# Designing an antibody Fv against a GrlR family regulatory protein from Falsirhodobacter

Target sequence (residues written without a prefix): MIEGLYHAHFSTDKDQGDGVAYLQDGKLHGGDSAMYYRGTYSVDGDRFEADLEVGCHTENTPITSITGAEVARHKISGTVDGEKVVCKAQTDQSPSVELDLVLTPIA

Starting Fv (heavy chain H: and light chain L:, each numbered sequentially): VH: QVQLQESGPGLVAPSQSLSITCTVSGFSLTDNRVNWVRQPPGKGLEWLGMINISGSANYNSALKSRLSISKDNSKSQVFLKMNSLHTDDTARYYCARMELGYLDYWGQGTTLTVSS VL: DIVLTQSPASLSASVGETVTITCRASGNIDGDLAWYQQKQGKSPQLLVYSASKLADGVPSRFSGSGSGTQYSLKINSLQPEDFGSYYCQHYESYPVTFGGGTKLEIK

The predicted pose of the binder on its target:
């Protein structure tokens, strides 16, 4: 898996969004127009795992996170498929929220 | 083919601890959540708790102090531990896979009898 | 915790009849509701998820409906294999909870 900047596309059956994430030295930092992401990742063979805090970075913005929570922990698991990482993300805080996530390198 | 199978001690004395194992096949515990549900004889279903892909767990509020759920991803096993057993804990214990919050595949269950 | 109240607790009906079972939630569950069938001596089986979506292999004589706090399961033209117990379950938040069940018996 190449370290560096990634486009993050995330979707549910109801919604979708895009952000960016920087992955280096087992650390992930990123965000989108409303939310920040920070945490850790690991790769073992083609297996990708990450543990993220996702929270609101902009007050006074009427933006709702995909989970509906202001701050949430997301657990991510997926497979490195060529240069892309194809994942699912779940939050320990909700039984019904699951996101499809695709990380694509930004050259 | 998705399968879940529970195994446990069958009969346990009060005040002891329960340990039940759910062995899964046809799916990975790194990508899927597993729940524990019990059913006392002649009564309804009671959710006990679940384990997330991360290894963290959520529990039934009334039973949380007595429950522990863990897993071993490499062995495809989920473990239910319950301490301080009472006769009211006599039930059939199921494990089930959770898909977006609902339980799409269930094991056959294993019966626990708590008797003095 | 969200409490689910099923009604009726028991029901007698004849083959060929149409029956409706209800599930009322103590708070809004936003369509995050499943229905299960349990035949005597067997494990529960998923019938309906997301309030109205049939699980694979479930006959079309079963239908789910509802929103907010009010949900129902309808069984058209009862067959002999439909007798047993029925449970609703919400999954809007943890803990997930089950309704008390409805026993459907042959008249």
């Amino acid at each position: 898996m190449i370290e560096g900047l990634y486009h993050a596309h995330f979707s549910t059956d109801k919604d979708q969004g895009d952000g960016v994430a920087y992955l280096q030295d087992g650390k992930l930092h990123g965000g989108d127009s409303a939310m920040y992401y920070r945490g850790t990742y690991s790769v073992d063979g083609d297996r990708f795992e990450a543990d993220l805090e996702v929270g609101c970075h902009t007050e006074n913005t009427p933006i709702t996170s995909i989970t509906g929570a202001e701050v949430a922990r997301h657990k991510i698991s997926g497979t490195v498929d060529g240069e892309k990482v194809v994942c699912k993300a779940q939050t320990d805080q909700s039984p019904s929220v699951e996101l499809d996530l695709v990380l694509t390198p930004i050259a | 083919q998705v399968q879940l199978q529970e195994s446990g001690p069958g009969l346990v004395a009060p005040s002891q601890s329960l340990s039940i194992t759910c062995t899964v096949s046809g799916f990975s515990l790194t990508d899927n959540r597993v729940n524990w549900v019990r059913q006392p004889p002649g009564k309804g279903l009671e959710w006990l708790g679940m384990i997330n892909i991360s290894g963290s767990a959520n529990y039934n509020s009334a039973l949380k102090s007595r429950l522990s759920i863990s897993k071993d991803n490499s062995k495809s096993q989920v473990f239910l531990k319950m301490n301080s057993l009472h006769t009211d804990d006599t039930a059939r214990y199921y494990c089930a896979r959770m898909e977006l919050g609902y339980l799409d595949y269930w094991g056959q269950g294993t019966t626990l009898t708590v008797s003095s | 915790d969200i409490v689910l109240t099923q009604s009726p607790a028991s029901l007698s009906a004849s083959v060929g009849e149409t029956v409706t079972i209800t599930c009322r939630a103590s708070g809004n569950i936003d369509g995050d509701l499943a229905w299960y069938q349990q035949k005597q001596g067997k494990s529960p089986q998923l019938l309906v998820y997301s309030a109205s979506k049939l699980a694979d292999g479930v006959p079309s004589r079963f239908s789910g409906s509802g929103s907010g706090t009010q949900y129902s399961l309808k069984i058209n033209s009862l067959q002999p294999e439909d007798f047993g117990s029925y449970y609703c379950q919400h999954y809007e938040s943890y803990p997930v909870t089950f309704g008390g069940g409805t026993k459907l018996e042959i008249k």

All structures and outcomes here are computational predictions, and none has been tested experimentally.

## H:G101K

Q: H:G101, in CDR-H3, makes a backbone-to-backbone hydrogen bond with target P95. Can lysine here be regarded as beneficial relative to the baseline, the best design so far?

A: No, it is predicted to be detrimental, with no reliable binding pose. This close approach probably leaves little room for a side chain.

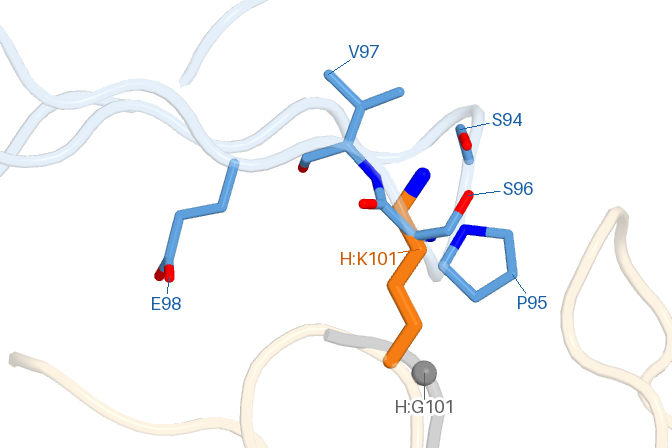
H:G101K on the baseline pose near P95 and S96, with the old residue gray, the new one orange and target residues blue. Here and below, any dashes link polar atoms that lie close in one sampled model; the text follows the consensus of the predictions, so the two can differ.

## H:R33D

Q: H:R33, in CDR-H1, rests against Q90 and hydrogen-bonds to the P95 backbone. Would an aspartate variant bind less well?

A: Yes, less well in the prediction, and its placement is uncertain. Aspartate likely lacks the reach and hydrogen-bond donors needed.

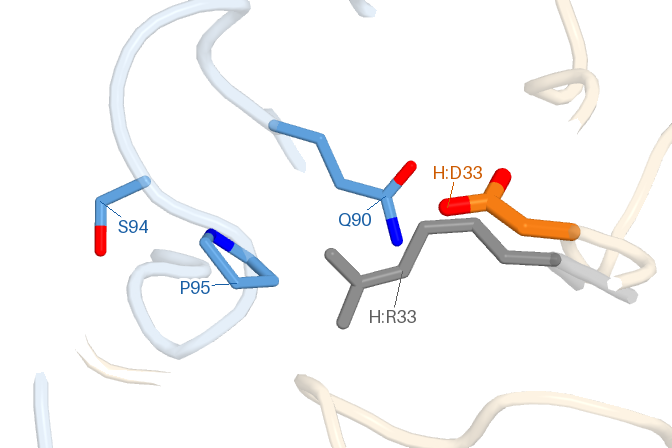
H:R33D near Q90, S94 and P95.

## H:S54Y

Q: H:S54, in CDR-H2, hydrogen-bonds to D92. Is tyrosine something I'd regret ordering?

A: Probably; predicted binding gets worse. No clear pose emerges, perhaps because the ring is too bulky here.

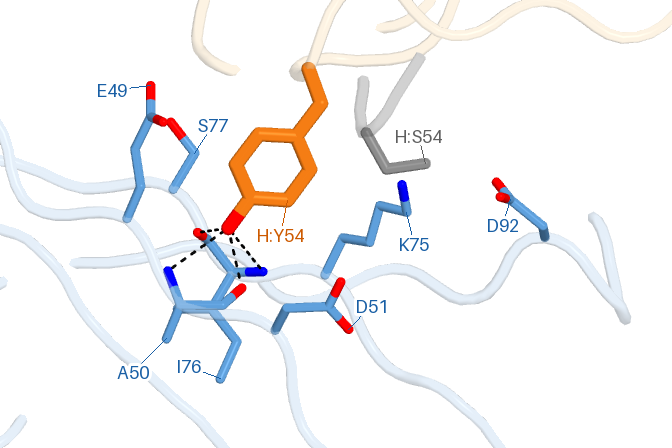
H:S54Y near E49, K75 and D92.

## L:Y91P

Q: L:Y91, in CDR-L3, lies against P95 and S96. Is proline better, worse or the same?

A: Worse, as modelled, with no dependable pose. Proline removes the aromatic surface and may distort the binder's loop.

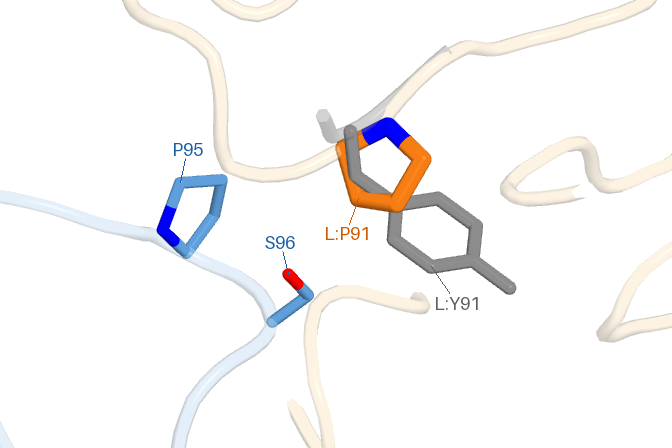
L:Y91P on the baseline pose beside P95 and S96.

## H:D31A

Q: H:D31, in CDR-H1, forms a salt bridge with R47 and a hydrogen bond with S77. Is the alanine variant a stronger or weaker binder?

A: Weaker, by prediction, and it cannot be placed confidently. Losing the carboxylate beside R47 is a plausible cause.

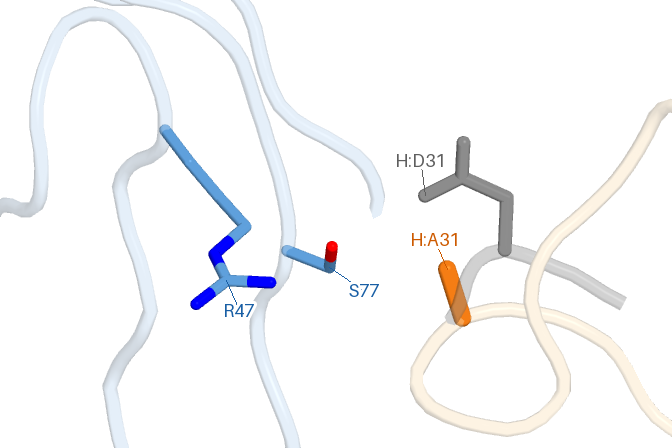
H:D31A near R47 and S77.

## L:D32G/L:Y94L

Q: L:D32, in CDR-L1, hydrogen-bonds to S96, while L:Y94, in CDR-L3, covers Q93, S94 and P95. Is this pair an upgrade or a downgrade?

A: A predicted downgrade, without a trustworthy pose. Losing either the polar side chain or the ring could loosen the hold on this target loop.

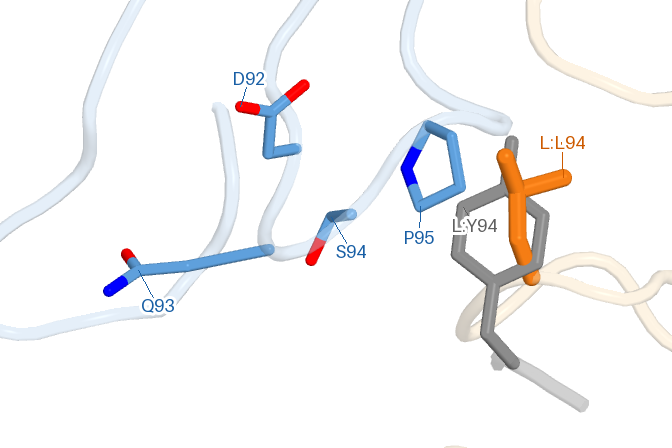
L:Y94L near D92, Q93, S94 and P95.

## L:S93G

Q: L:S93, in CDR-L3, only grazes P95. Can glycine be regarded as beneficial?

A: No, it is predicted to be inconsequential. Glycine grazes P95 too, suggesting that the serine side chain contributes little.

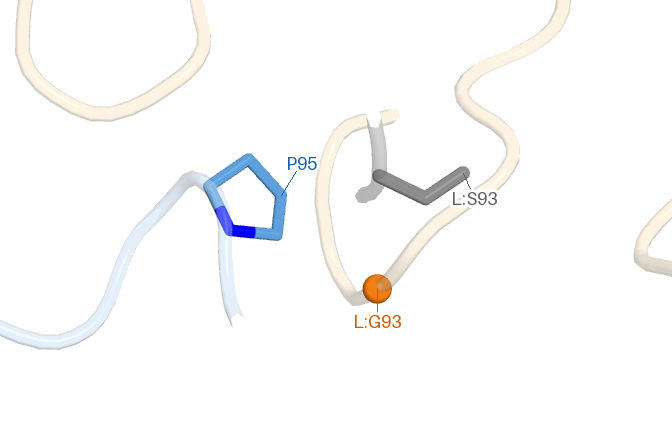
L:S93G beside P95.

## H:L100I

Q: H:L100, in CDR-H3, leans on target E98. Would the isoleucine variant bind less well?

A: No, it is expected to bind about as well. The similarly sized hydrophobic side chain keeps that contact, and the baseline stays.

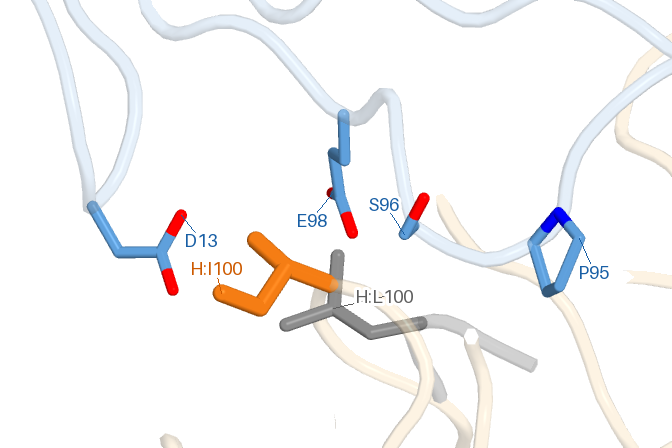
H:L100I near P95, S96 and E98.

## H:N58Y

Q: H:N58, in CDR-H2, hydrogen-bonds to the D92 backbone. Would I regret ordering tyrosine?

A: No, it improves predicted binding and becomes the baseline. H:Y58 lies against D92, while H:N52 loses its contact there and H:S54 and H:S56 lose their hydrogen bonds to it. Meanwhile, H:T30 packs against R47, H:D31 against K88 and H:I53 against S77. The ring seems to favor a shifted fit, trading polar bonds for packing on the target's strands.

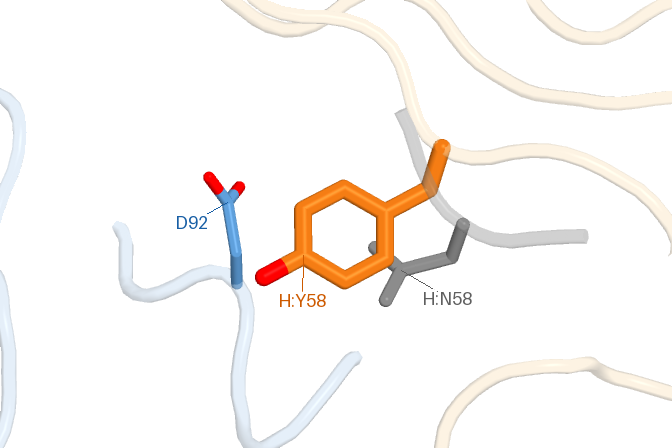
H:N58Y beside D92.

## H:R33N/H:G101Y

Q: H:R33 contacts Q90, and both it and H:G101 hydrogen-bond to the P95 backbone. Is this pair of substitutions better, worse or the same?

A: Much worse in the model, with no convincing pose. Asparagine may fall short and tyrosine may crowd P95, but their effects cannot be separated.

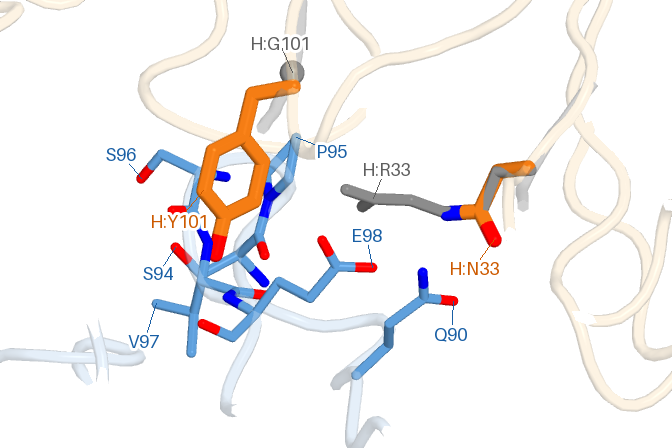
H:R33N/H:G101Y on the baseline pose near Q90, P95 and E98.

## H:R33K/H:Y58K

Q: H:R33 reaches Q90 and P95, and H:Y58 rests on D92. Do two lysines make a stronger or weaker binder?

A: Far weaker, as computed, and the pose is unresolved. Positive charge alone may not replace arginine's branched hydrogen-bonding group, though losing the ring could also explain it.

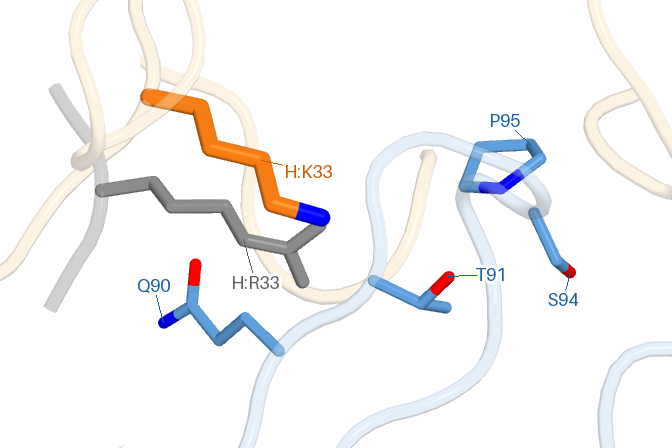
H:R33K near Q90, T91 and P95.

## H:S54I/L:G31N

Q: H:S54 now sits against K75, while L:G31, in CDR-L1, has no consistent target contact. Is this pair an upgrade or a downgrade?

A: A large predicted upgrade, and both substitutions enter the baseline. H:I54 packs against E49 and K75, plausibly using the hydrocarbon stems of these charged residues. H:D31 swaps packing on K88 for a backbone hydrogen bond, and H:L100 reaches S96. L:N31 still lacks a steady contact, so isoleucine is the likelier contributor, although neither is tested alone.

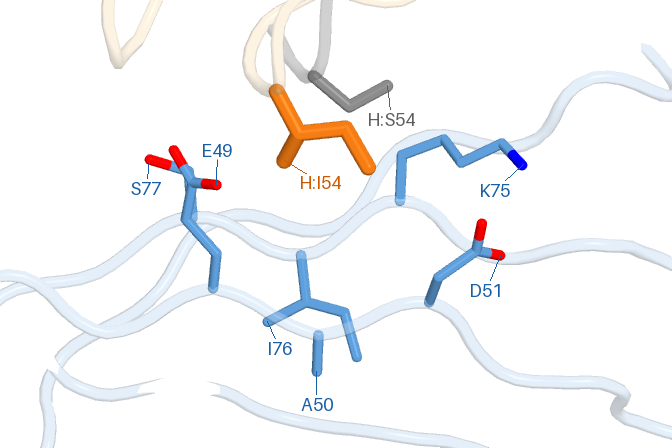
H:S54I near E49, K75 and S77.

## H:I53Y

Q: H:I53, in CDR-H2, nestles against S77 and Q90. Can tyrosine be regarded as beneficial?

A: No, it is predicted to be strongly detrimental, leaving no reliable pose. The larger ring may fit poorly among its present neighbors.

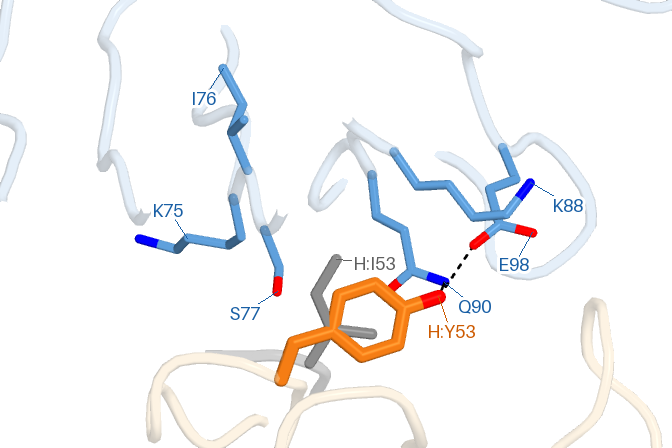
H:I53Y near S77, K88 and Q90.

## H:I53Y/L:S93E

Q: H:I53 contacts S77 and Q90, while L:S93 brushes Q93 and P95. Would this double variant bind less well than the baseline?

A: Yes, far less well by prediction, with uncertain placement. H:I53Y alone does similar damage, so glutamate offers no evident rescue.

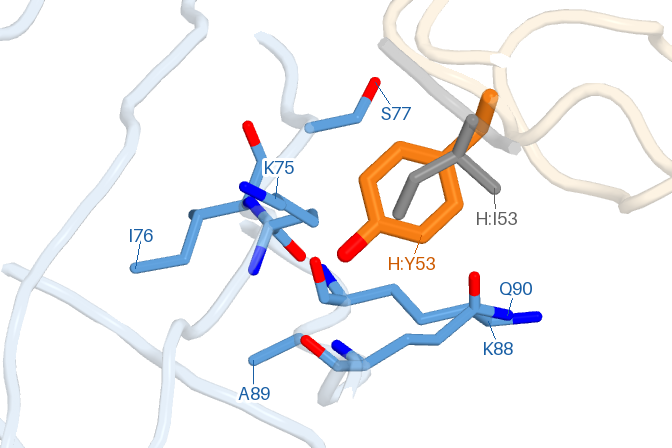
H:I53Y on the baseline pose near S77, K88, A89 and Q90.

## H:I54M/H:G101M

Q: H:I54 packs against E49 and K75, and H:G101 bonds to the P95 backbone. Would I regret ordering two methionines?

A: Probably; predicted binding gets much worse, and no firm pose appears. Crowding at H:101 would fit the earlier designs, but H:I54M may contribute too.

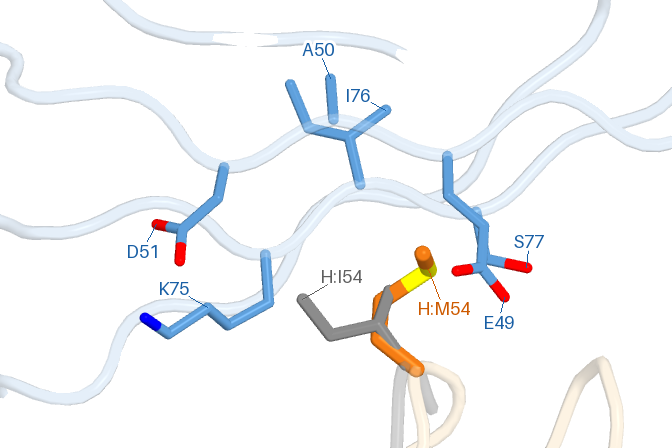
H:I54M on the baseline pose near E49, K75 and S77.

## H:G101A/L:Y94F

Q: H:G101 hydrogen-bonds to P95, and L:Y94 rests against that same proline. Is this pair better, worse or the same?

A: Much worse, as modelled, with no credible pose. Even a methyl group may be too much at H:101, or the tyrosine hydroxyl may matter.

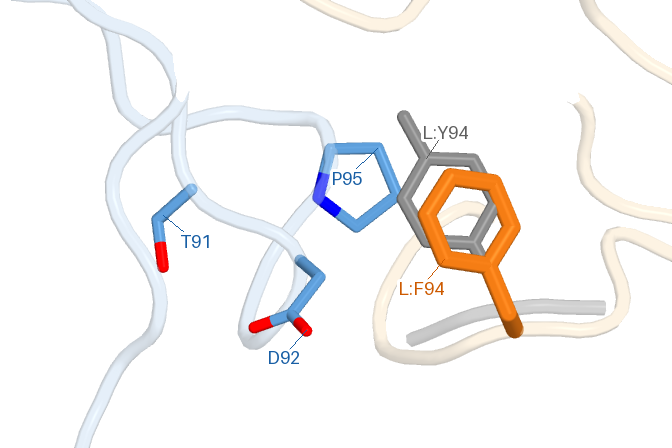
L:Y94F on the baseline pose near T91, D92 and P95.

## H:E99S

Q: H:E99, in CDR-H3, sits close to the similarly negative target E98. Is the serine variant stronger or weaker?

A: Neither; it is predicted to be about on par, so the baseline stays. Serine hardly contacts E98, which gains a salt bridge with H:R33, and H:I53 reaches I76. However, H:D31 trades its K88 hydrogen bond for packing, and H:L100 leaves S96. These changes may offset the relief from repulsion.

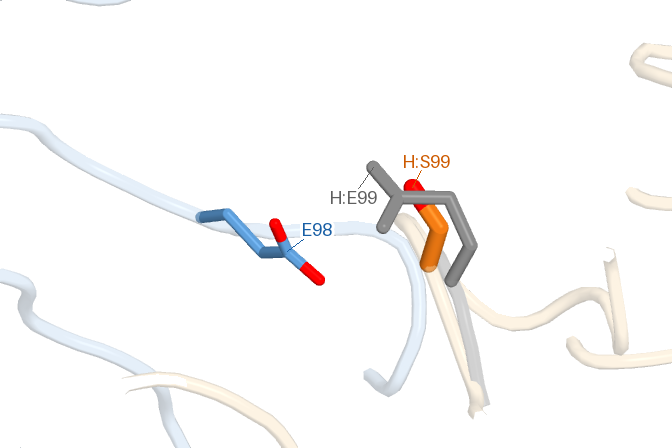
H:E99S beside target E98.

## H:N52E/H:I53Y

Q: H:N52, in CDR-H2, just skims K75, while H:I53 contacts S77 and Q90. Is this pair an upgrade or a downgrade?

A: A predicted upgrade, and both substitutions are kept. H:E52 packs against K75 and Q90, and H:Y53 spans S77, K88, A89 and Q90. H:R33 gains packing and a salt bridge with E98, H:I54 reaches S77, and H:L100 loses S96.

Since H:I53Y alone fares badly, its success here depends on H:N52E. The longer, negative side chain beside K75 may position the loop so that the ring fits. H:N52E is not tested alone.

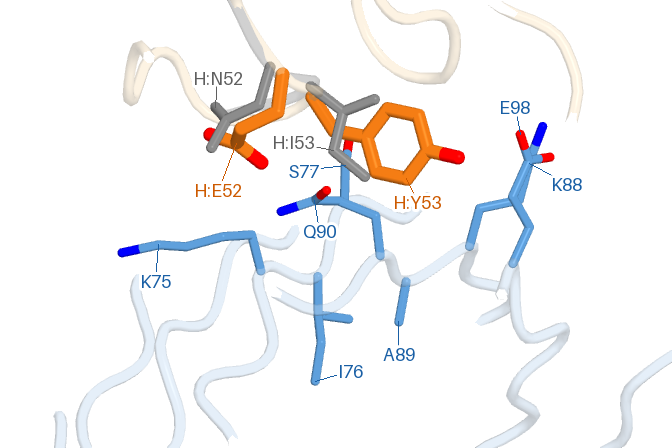
H:N52E/H:I53Y near K75, S77, K88 and Q90.

## What this target wants from a binder

The best design carries H:N52E/H:I53Y/H:S54I/H:N58Y/L:G31N. It has a confidently modelled interface and is predicted to bind far better than the starting Fv.

Final sequence: VH: QVQLQESGPGLVAPSQSLSITCTVSGFSLTDNRVNWVRQPPGKGLEWLGMIEYIGSAYYNSALKSRLSISKDNSKSQVFLKMNSLHTDDTARYYCARMELGYLDYWGQGTTLTVSS VL: DIVLTQSPASLSASVGETVTITCRASGNIDNDLAWYQQKQGKSPQLLVYSASKLADGVPSRFSGSGSGTQYSLKINSLQPEDFGSYYCQHYESYPVTFGGGTKLEIK

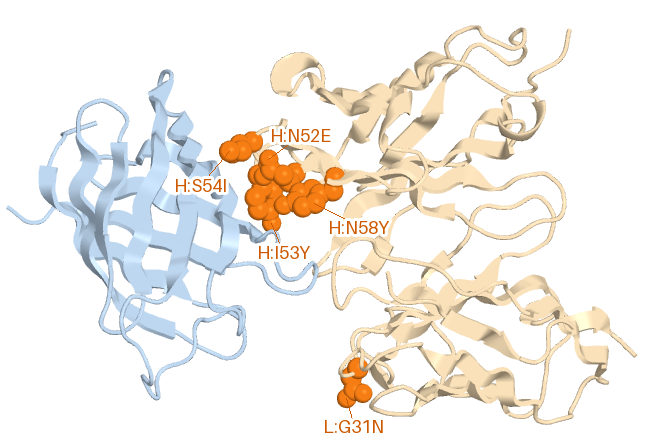
The final complex, with the target pale blue, the binder pale orange and substituted side chains as orange spheres.

On the target's strands, the predictions favor broad packing from CDR-H2: glutamate at H:52 together with tyrosine at H:53, and a branched hydrophobic side chain at H:54 against E49, K75 and S77. Tyrosine at H:58 adds a hydrogen bond to Q90 and packing on D92.

Around the P95 loop, they favor glycine at H:101 for a close backbone approach, and arginine at H:33 to reach Q90, P95 and E98. The tyrosines at L:91 and L:94 both cover P95, with L:Y94 also hydrogen-bonding to Q90 in the final design. Aspartate is preferred over alanine at H:31, although its R47 salt bridge is absent from the final model.

The predictions tolerate L:S93G, H:L100I and H:E99S without rewarding them. They disfavor tyrosine at H:54, proline at L:91, and tyrosine at H:53 without its glutamate neighbor. Every design that replaces H:G101 or H:R33 fares worse, though most of those also change another position.